A nanobody against a B3/B4 tRNA-binding domain

The surface this nanobody covers is a largely hydrophobic stretch of helix, dotted with glutamates and flanked by loops. It belongs to a B3/B4 tRNA-binding domain-containing protein from Desulfosporosinus nitroreducens. Every structure and outcome here is computed, by comparing predicted complexes, and none is measured.

Target: MLPQLESVVKGKKIPEGLPLVEAMFIAELQNMLLTAGHDLDQISLPLRFSVSTGQESYLTLSGREVTAVAGDLMFSDRQSVISSILRGPDRRTAITEGTSRVLYSAYAPPGVEQELTMKHLNDMEGYVRLFSKEAVTTVKKIYG

Starting binder: EVQLVESGGGLVQAGGSLRLSCVASGIIFRLYYMAWYRQPPGNERDWVATIFRVPTMYADSVKGRFTVSRDNAKNTLYLQMNSLEPEDTATYYCWDQFLWIWGQGTLVTVSS

In silico complex, binder last:
């Protein structure tokens, strides 16, 4: 169990929120584009979007080992699935209080304008800088 | 394993009020990144409200009528619904955005 989880169970003071996660969630609500965030230092390149066959398993952030749903869209690194739309993000690459390099990936289904997708990325960038003025964006790209 | 259980749904007359509860059970509960959604009969699931560490955000259709609150000591998220309208009829779901888990839902029926 993560130390933050044990602190809540024991009644100890829990850490403040995770600004990198909060920035992503605010942007998701404004733009209605599902987004996953990952600690880039825990990722093993290359990254890949793919459609699940229904046979892929991974450990989610909530502590469950899950099997991805056949036909669902997944995001993977070299080691494993790191998120899927229906099952959520993995534990291995989770953003923590120690995360200094972050990867955000937005799921832009067919029919979503590229302008909205770019606005979403810009909004996330802006919200991250509200919490960390010195944050720097190194790559911002739309695929597809 | 964390589970979310909603309660407090039921039948209410238009103009009435209900308070929904979402109780977290399991290891850890972070009330900072939770949301309420609703699914009207035969329709898609719609966002209602999200509570963050600082702001609470609401869908335009419920602003001024619905209030989200939390009680960390009880691991409970609340949705106070006032001035209910027939269009508010739906199954209401609690969603933990951080852990990516849903509750089972609680049905609210608003009669005219």
């Amino acid at each position: 169990m993560l130390p933050q989880l044990e602190s809540v169970v024991k009644g100890k003071k829990i850490p403040e929120g995770l600004p990198l996660v909060e920035a992503m969630f605010i942007a998701e609500l404004q733009n209605m584009l599902l987004t996953a965030g990952h600690d880039l230092d825990q990722i093993s390149l290359p990254l890949r979007f793919s459609v699940s066959t229904g046979q892929e398993s991974y450990l989610t952030l909530s502590g469950r080992e899950v099997t991805a749903v056949a036909g669902d869209l997944m995001f993977s690194d070299r080691q494993s699935v790191i998120s899927s739309i229906l099952r959520g993000p993995d534990r291995r690459t989770a953003i923590t209080e120690g995360t200094s390099r972050v990867l955000y990936s937005a799921y832009a289904p067919p029919g979503v304008e590229q302008e909205l997708t770019m606005k979403h990325l810009n909004d996330m960038e802006g919200y991250v800088r509200l919490f960390s003025k010195e944050a720097v964006t190194t790559v911002k790209k739309i695929y597809g | 394993e964390v589970q979310l259980v909603e309660s407090g749904g039921g039948l209410v007359q238009a103009g009435g009020s209900l308070r929904l509860s979402c109780v977290a059970s399991g290891i850890i509960f972070r009330l900072y990144y939770m949301a309420w959604y609703r699914q009207p009969p035969g329709n898609e699931r719609d966002w209602v409200a999200t509570i963050f560490r600082v702001p609470t955000m609401y869908a335009d259709s419920v602003k001024g009528r619905f209030t989200v609150s939390r009680d960390n000591a009880k691991n409970t998220l609340y949705l106070q619904m006032n001035s209910l309208e027939p269009e508010d009829t739906a199954t209401y779901y609690c969603w933990d955005q951080f852990l990516w888990i849903w509750g089972q839902g609680t049905l609210v029926t608003v009669s005219s």

Numbering runs sequentially along each chain, not by an antibody scheme. Mutations are always in the binder, and the residues they touch are the target's. Each mutant is built on and compared with the incumbent, the best design so far.

1. In CDR1, Y32 has no stable contact; in CDR3, W100 lies against target L34 and R87 to P89 and hydrogen-bonds to the I85 backbone. What does Y32->L + W100->Q do to predicted binding? It weakens it, and no reliable complex emerges. Glutamine probably cannot replace the broad ring, though either mutation could be responsible.

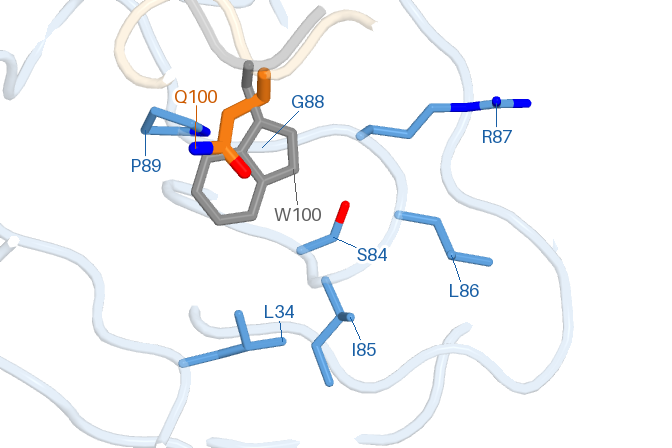
W100->Q, overlaid on the earlier complex near target L34 and S84 to P89, with the old side chain gray, the new orange and the target blue. In every panel, a dashed line is a polar contact in that particular model; the text counts only contacts that most of the models share.

2. Y33 in CDR1 touches target E22 and F25 and hydrogen-bonds to the L18 backbone, while L99 in CDR3 meets L61 and S62. If we make Y33->W + L99->Y, do we lose predicted affinity? No, we gain it, and both mutations carry forward. W33 covers F25 and I26, and Y99 keeps the leucine's partners. The binder shifts, pairing its V2 backbone with target S62 but giving up some W47 and F52 contacts. Larger rings may fill this surface better.

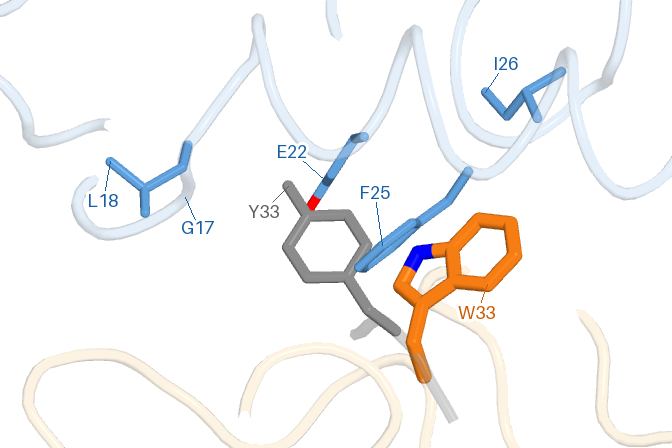
Y33->W beside target L18, E22, F25 and I26.

3. P55 in CDR2 touches target Q4, and F98 in CDR3 contacts L18, V21, F25 and L61. Is P55->I + F98->Y predicted to strengthen or weaken binding? To strengthen it, so both are kept. I55 reaches Q4, L5 and V8, plausibly burying more hydrophobic surface, while Y98 retains all but L18. The binder moves again: W33 leaves target I26, and Y32 gains G17, V21 and a hydrogen bond to the L18 backbone.

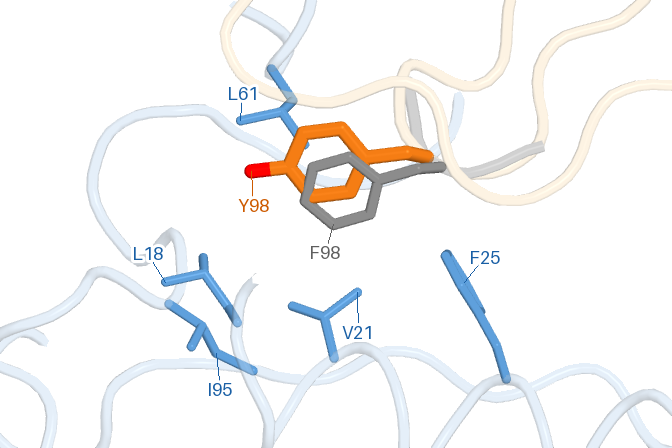
F98->Y among target L18, V21, F25 and L61.

4. Y98 rests on target V21, F25 and L61, and Y99 on L61 and S62. How should Y98->H + Y99->E rank against the incumbent in predicted binding? Far below it, with no dependable placement of the binder. A smaller polar ring and a charge probably suit this greasy patch poorly.

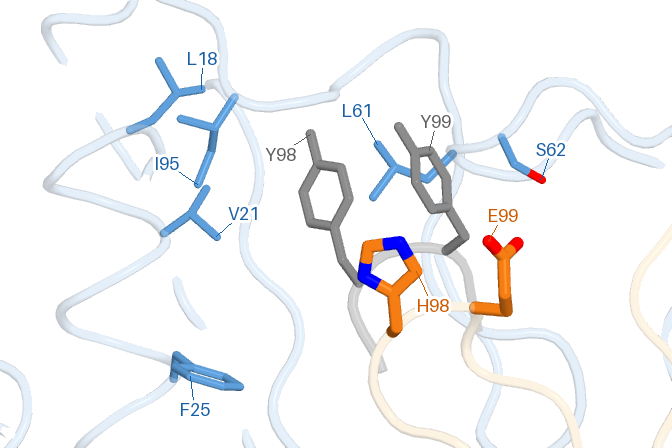
Y98->H + Y99->E near target V21, F25, L61 and S62.

5. The same two tyrosines share target L61. What does Y98->V + Y99->R do to modelled binding? It weakens it greatly, and the complex is again uncertain. Valine is hydrophobic but may be too short, and arginine brings a charge to a leucine.

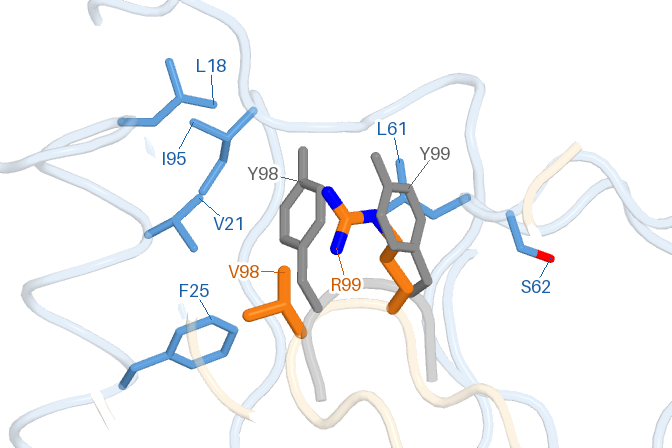
Y98->V + Y99->R, overlaid on the earlier complex near target F25, L61 and S62.

6. Y32 spans target G17, L18, V21, E22 and F25, while R53 in CDR2 touches V8 and forms a salt bridge with E22. If we make Y32->T + R53->N, is affinity expected to drop? Yes, it falls. T32 hydrogen-bonds to E22 and touches E16, and N53 only grazes those two. Binder R30 and R70 pick up target E16, but apparently cannot make up for the missing ring and E22 salt bridge.

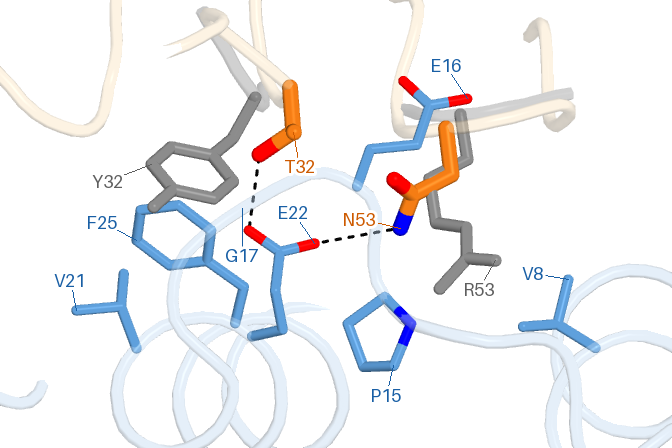
Y32->T + R53->N around target V8, E16, V21, E22 and F25.

7. M57 in CDR2 touches target L2, and W100 still sits on L34 and the loop from I85 to P89. Is M57->V + W100->I predicted to strengthen or weaken binding? To weaken it sharply, leaving no trustworthy complex. Branched isoleucine may fit poorly where a flat ring lay.

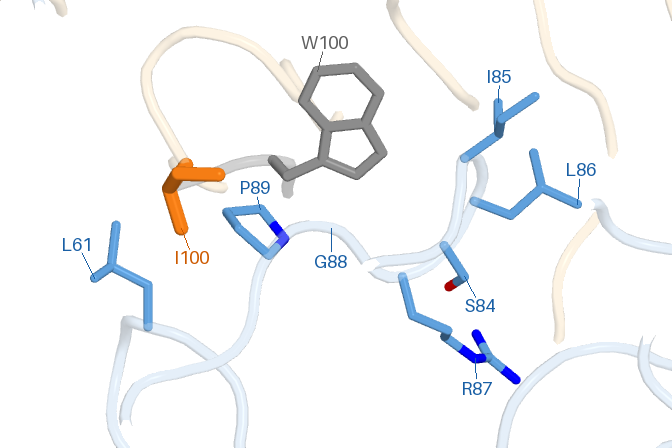
W100->I near target L61 and S84 to P89.

8. With M57 again on target L2 and W100 on the loop, where should M57->N + W100->L rank in predicted binding? Far below the incumbent, with the binder's position unresolved. Hydrophobicity alone seems insufficient at 100, although both aliphatic replacements also remove M57.

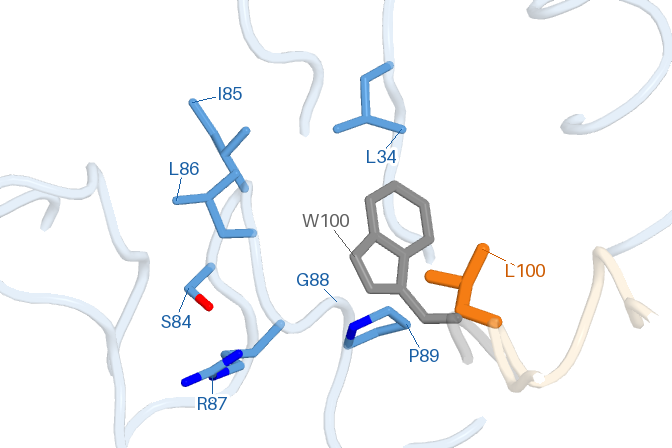
W100->L near target L34 and S84 to P89.

9. F52 in CDR2 covers target F25, I26 and L29, and Y98 covers V21, F25 and L61. What does F52->E + Y98->H do to predicted binding? It weakens it. E52 keeps only L29 and lies near the like-charged E22, while H98 loses V21. Repulsion and thinner packing probably both contribute.

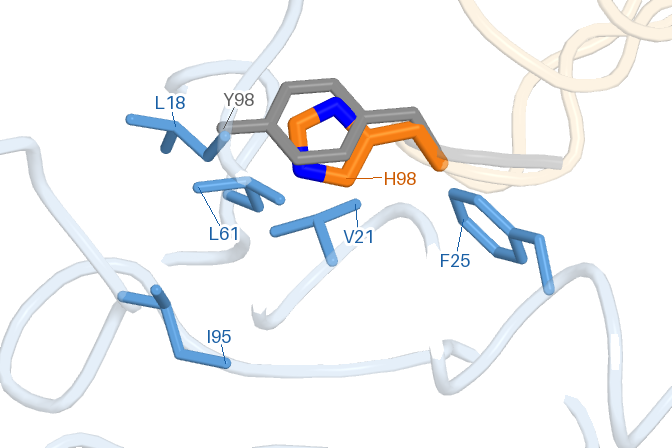
Y98->H near target V21, F25 and L61.

10. V54 in CDR2 just brushes target V8, while W100 has its L34 and loop contacts, including the I85 hydrogen bond. If we make V54->D + W100->F, do we lose predicted affinity? No, we gain it, and this mutant becomes the incumbent. D54 has no lasting contact; F100 lies against L34, I85 and R87 to P89. The hydrogen bond thus looks dispensable when a ring remains, but the contacts do not clearly explain the gain.

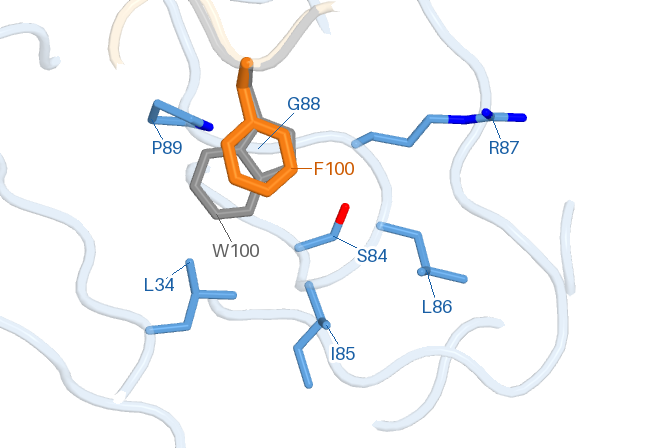
W100->F against target L34 and S84 to P89.

11. F52 sits on target F25, I26 and L29, and F100 on L34 and the loop. Is F52->L + F100->M expected to strengthen or weaken binding? To weaken it greatly. L52 only skims L5, F25 and L29, M100 keeps just R87 and G88, and binder D54 nears the like-charged target E16. These aliphatic chains seem unable to cover what the rings did.

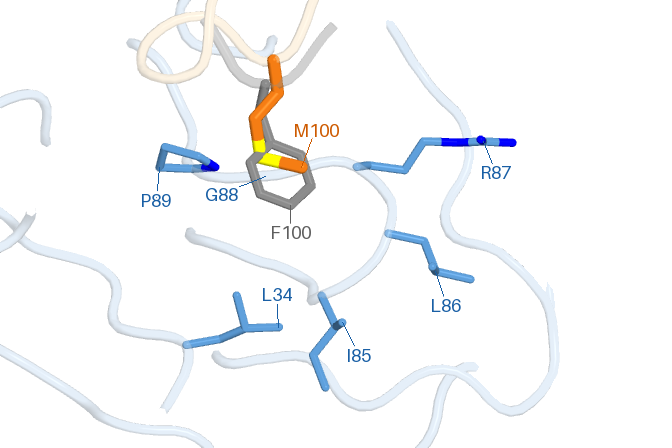
F100->M near target L34 and I85 to P89.

12. F29 in CDR1 touches target L18, and Y99 touches L61 and S62. How should F29->T + Y99->Q rank against the incumbent in modelled binding? Far below it. Neither new residue holds a contact, the binder shifts, and its F100 leaves target L34. Polar side chains likely give up two hydrophobic footholds.

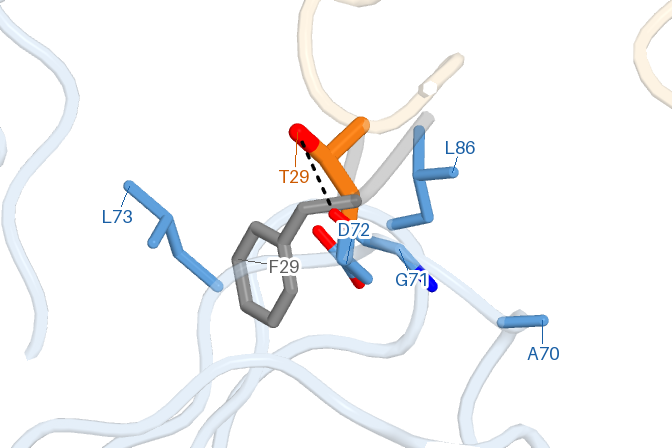
F29->T, with the old binder overlaid on the new arrangement, near target A70 to L73 and L86.

13. F29 rests on target L18, and Y98 on V21, F25 and L61. What does F29->W + Y98->I do to predicted binding? It weakens it severely, and no convincing complex forms. Tryptophan may crowd its site, or position 98 may need a six-membered ring, as the histidine and valine mutants also suggest.

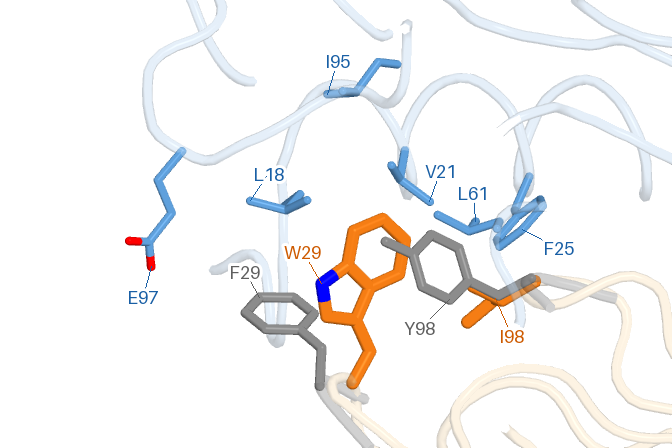
F29->W + Y98->I, overlaid on the earlier complex near target L18, V21, F25 and L61.

14. R30 in CDR1 touches target G17 and hydrogen-bonds to the E16 backbone; R53 touches V8 and E16 and pairs with E22. If we make R30->P + R53->G, do we lose predicted affinity? Yes, it falls steeply. Neither replacement keeps a contact, and binder Y32 loses target G17, L18 and V21. The arginines may help hold CDR1 against this acidic edge.

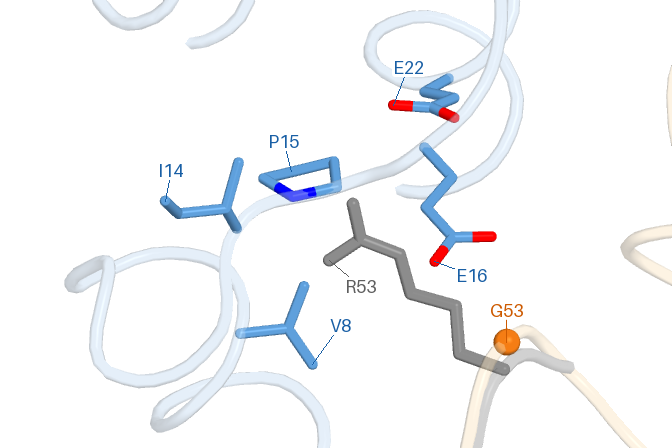
R53->G near target V8, E16 and E22.

15. F52 lies on target F25, I26 and L29, beside the salt bridge from R53 to E22. Is F52->Y + R53->E predicted to strengthen or weaken binding? To weaken it. Y52 keeps its packing and adds a hydrogen bond to E22. E53 pairs with target K12 but also sits near E22, making charge reversal the likelier cause.

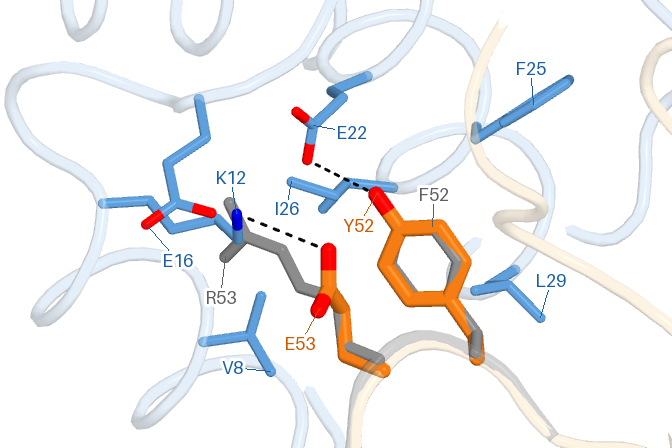
F52->Y + R53->E among target K12, E22, F25, I26 and L29.

16. R53 pairs with target E22, while Q97 in CDR3 touches F25 and hydrogen-bonds to E28. Where should R53->G + Q97->R rank in predicted binding? Below the incumbent. R97 gains a salt bridge with E28 and a hydrogen bond to the T35 backbone, and binder R30 takes over E22. Yet G53 touches nothing, and binder Y32 sheds the same contacts as in mutant 14, suggesting that R53 supports it.

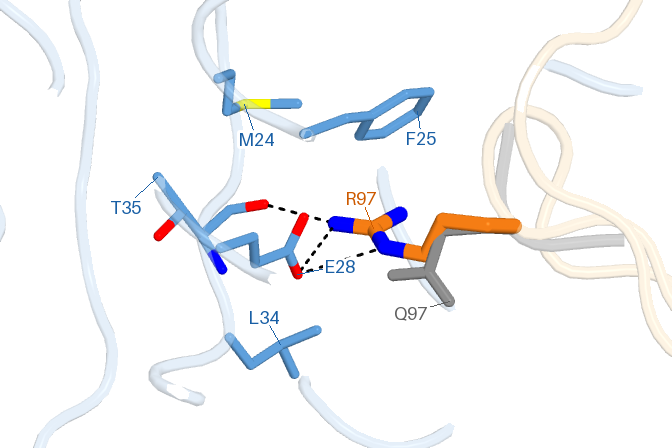
Q97->R near target F25, E28 and T35.

The best design overall is mutant 10, carrying Y33->W + V54->D + P55->I + F98->Y + L99->Y + W100->F. Its modelled interface is confident, and its predicted binding is far better than the starting binder's.

Final binder: EVQLVESGGGLVQAGGSLRLSCVASGIIFRLYWMAWYRQPPGNERDWVATIFRDITMYADSVKGRFTVSRDNAKNTLYLQMNSLEPEDTATYYCWDQYYFIWGQGTLVTVSS

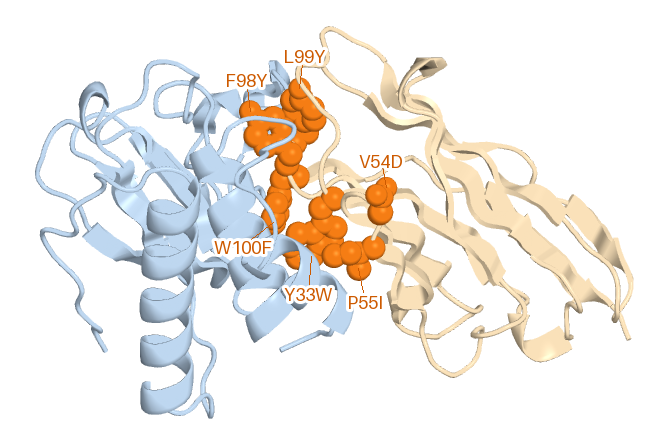
The final complex, with the target pale blue, the binder pale orange and side chains that differ from the start as orange spheres.

Mutations always came in pairs, so preferences at single positions are inferences. The predictions favor aromatic rings around target F25, supplied by binder Y32, W33, F52 and Y98. They also favor a bulky, uncharged residue at 99 against target L61 and S62, and a flat ring at 100 against L34 and the I85 to P89 loop. At the margins, binder F29 covers target L18, I55 covers L5 and V8, and R30 and R53 engage the acidic edge at E16 and E22.

The predictions disfavor trading the rings at 32, 52, 98 and 100 for smaller polar or aliphatic side chains, putting a charge at 99, or placing acids near target E22. Every mutant lacking binder R53 ranks lower, even when it forms new salt bridges elsewhere.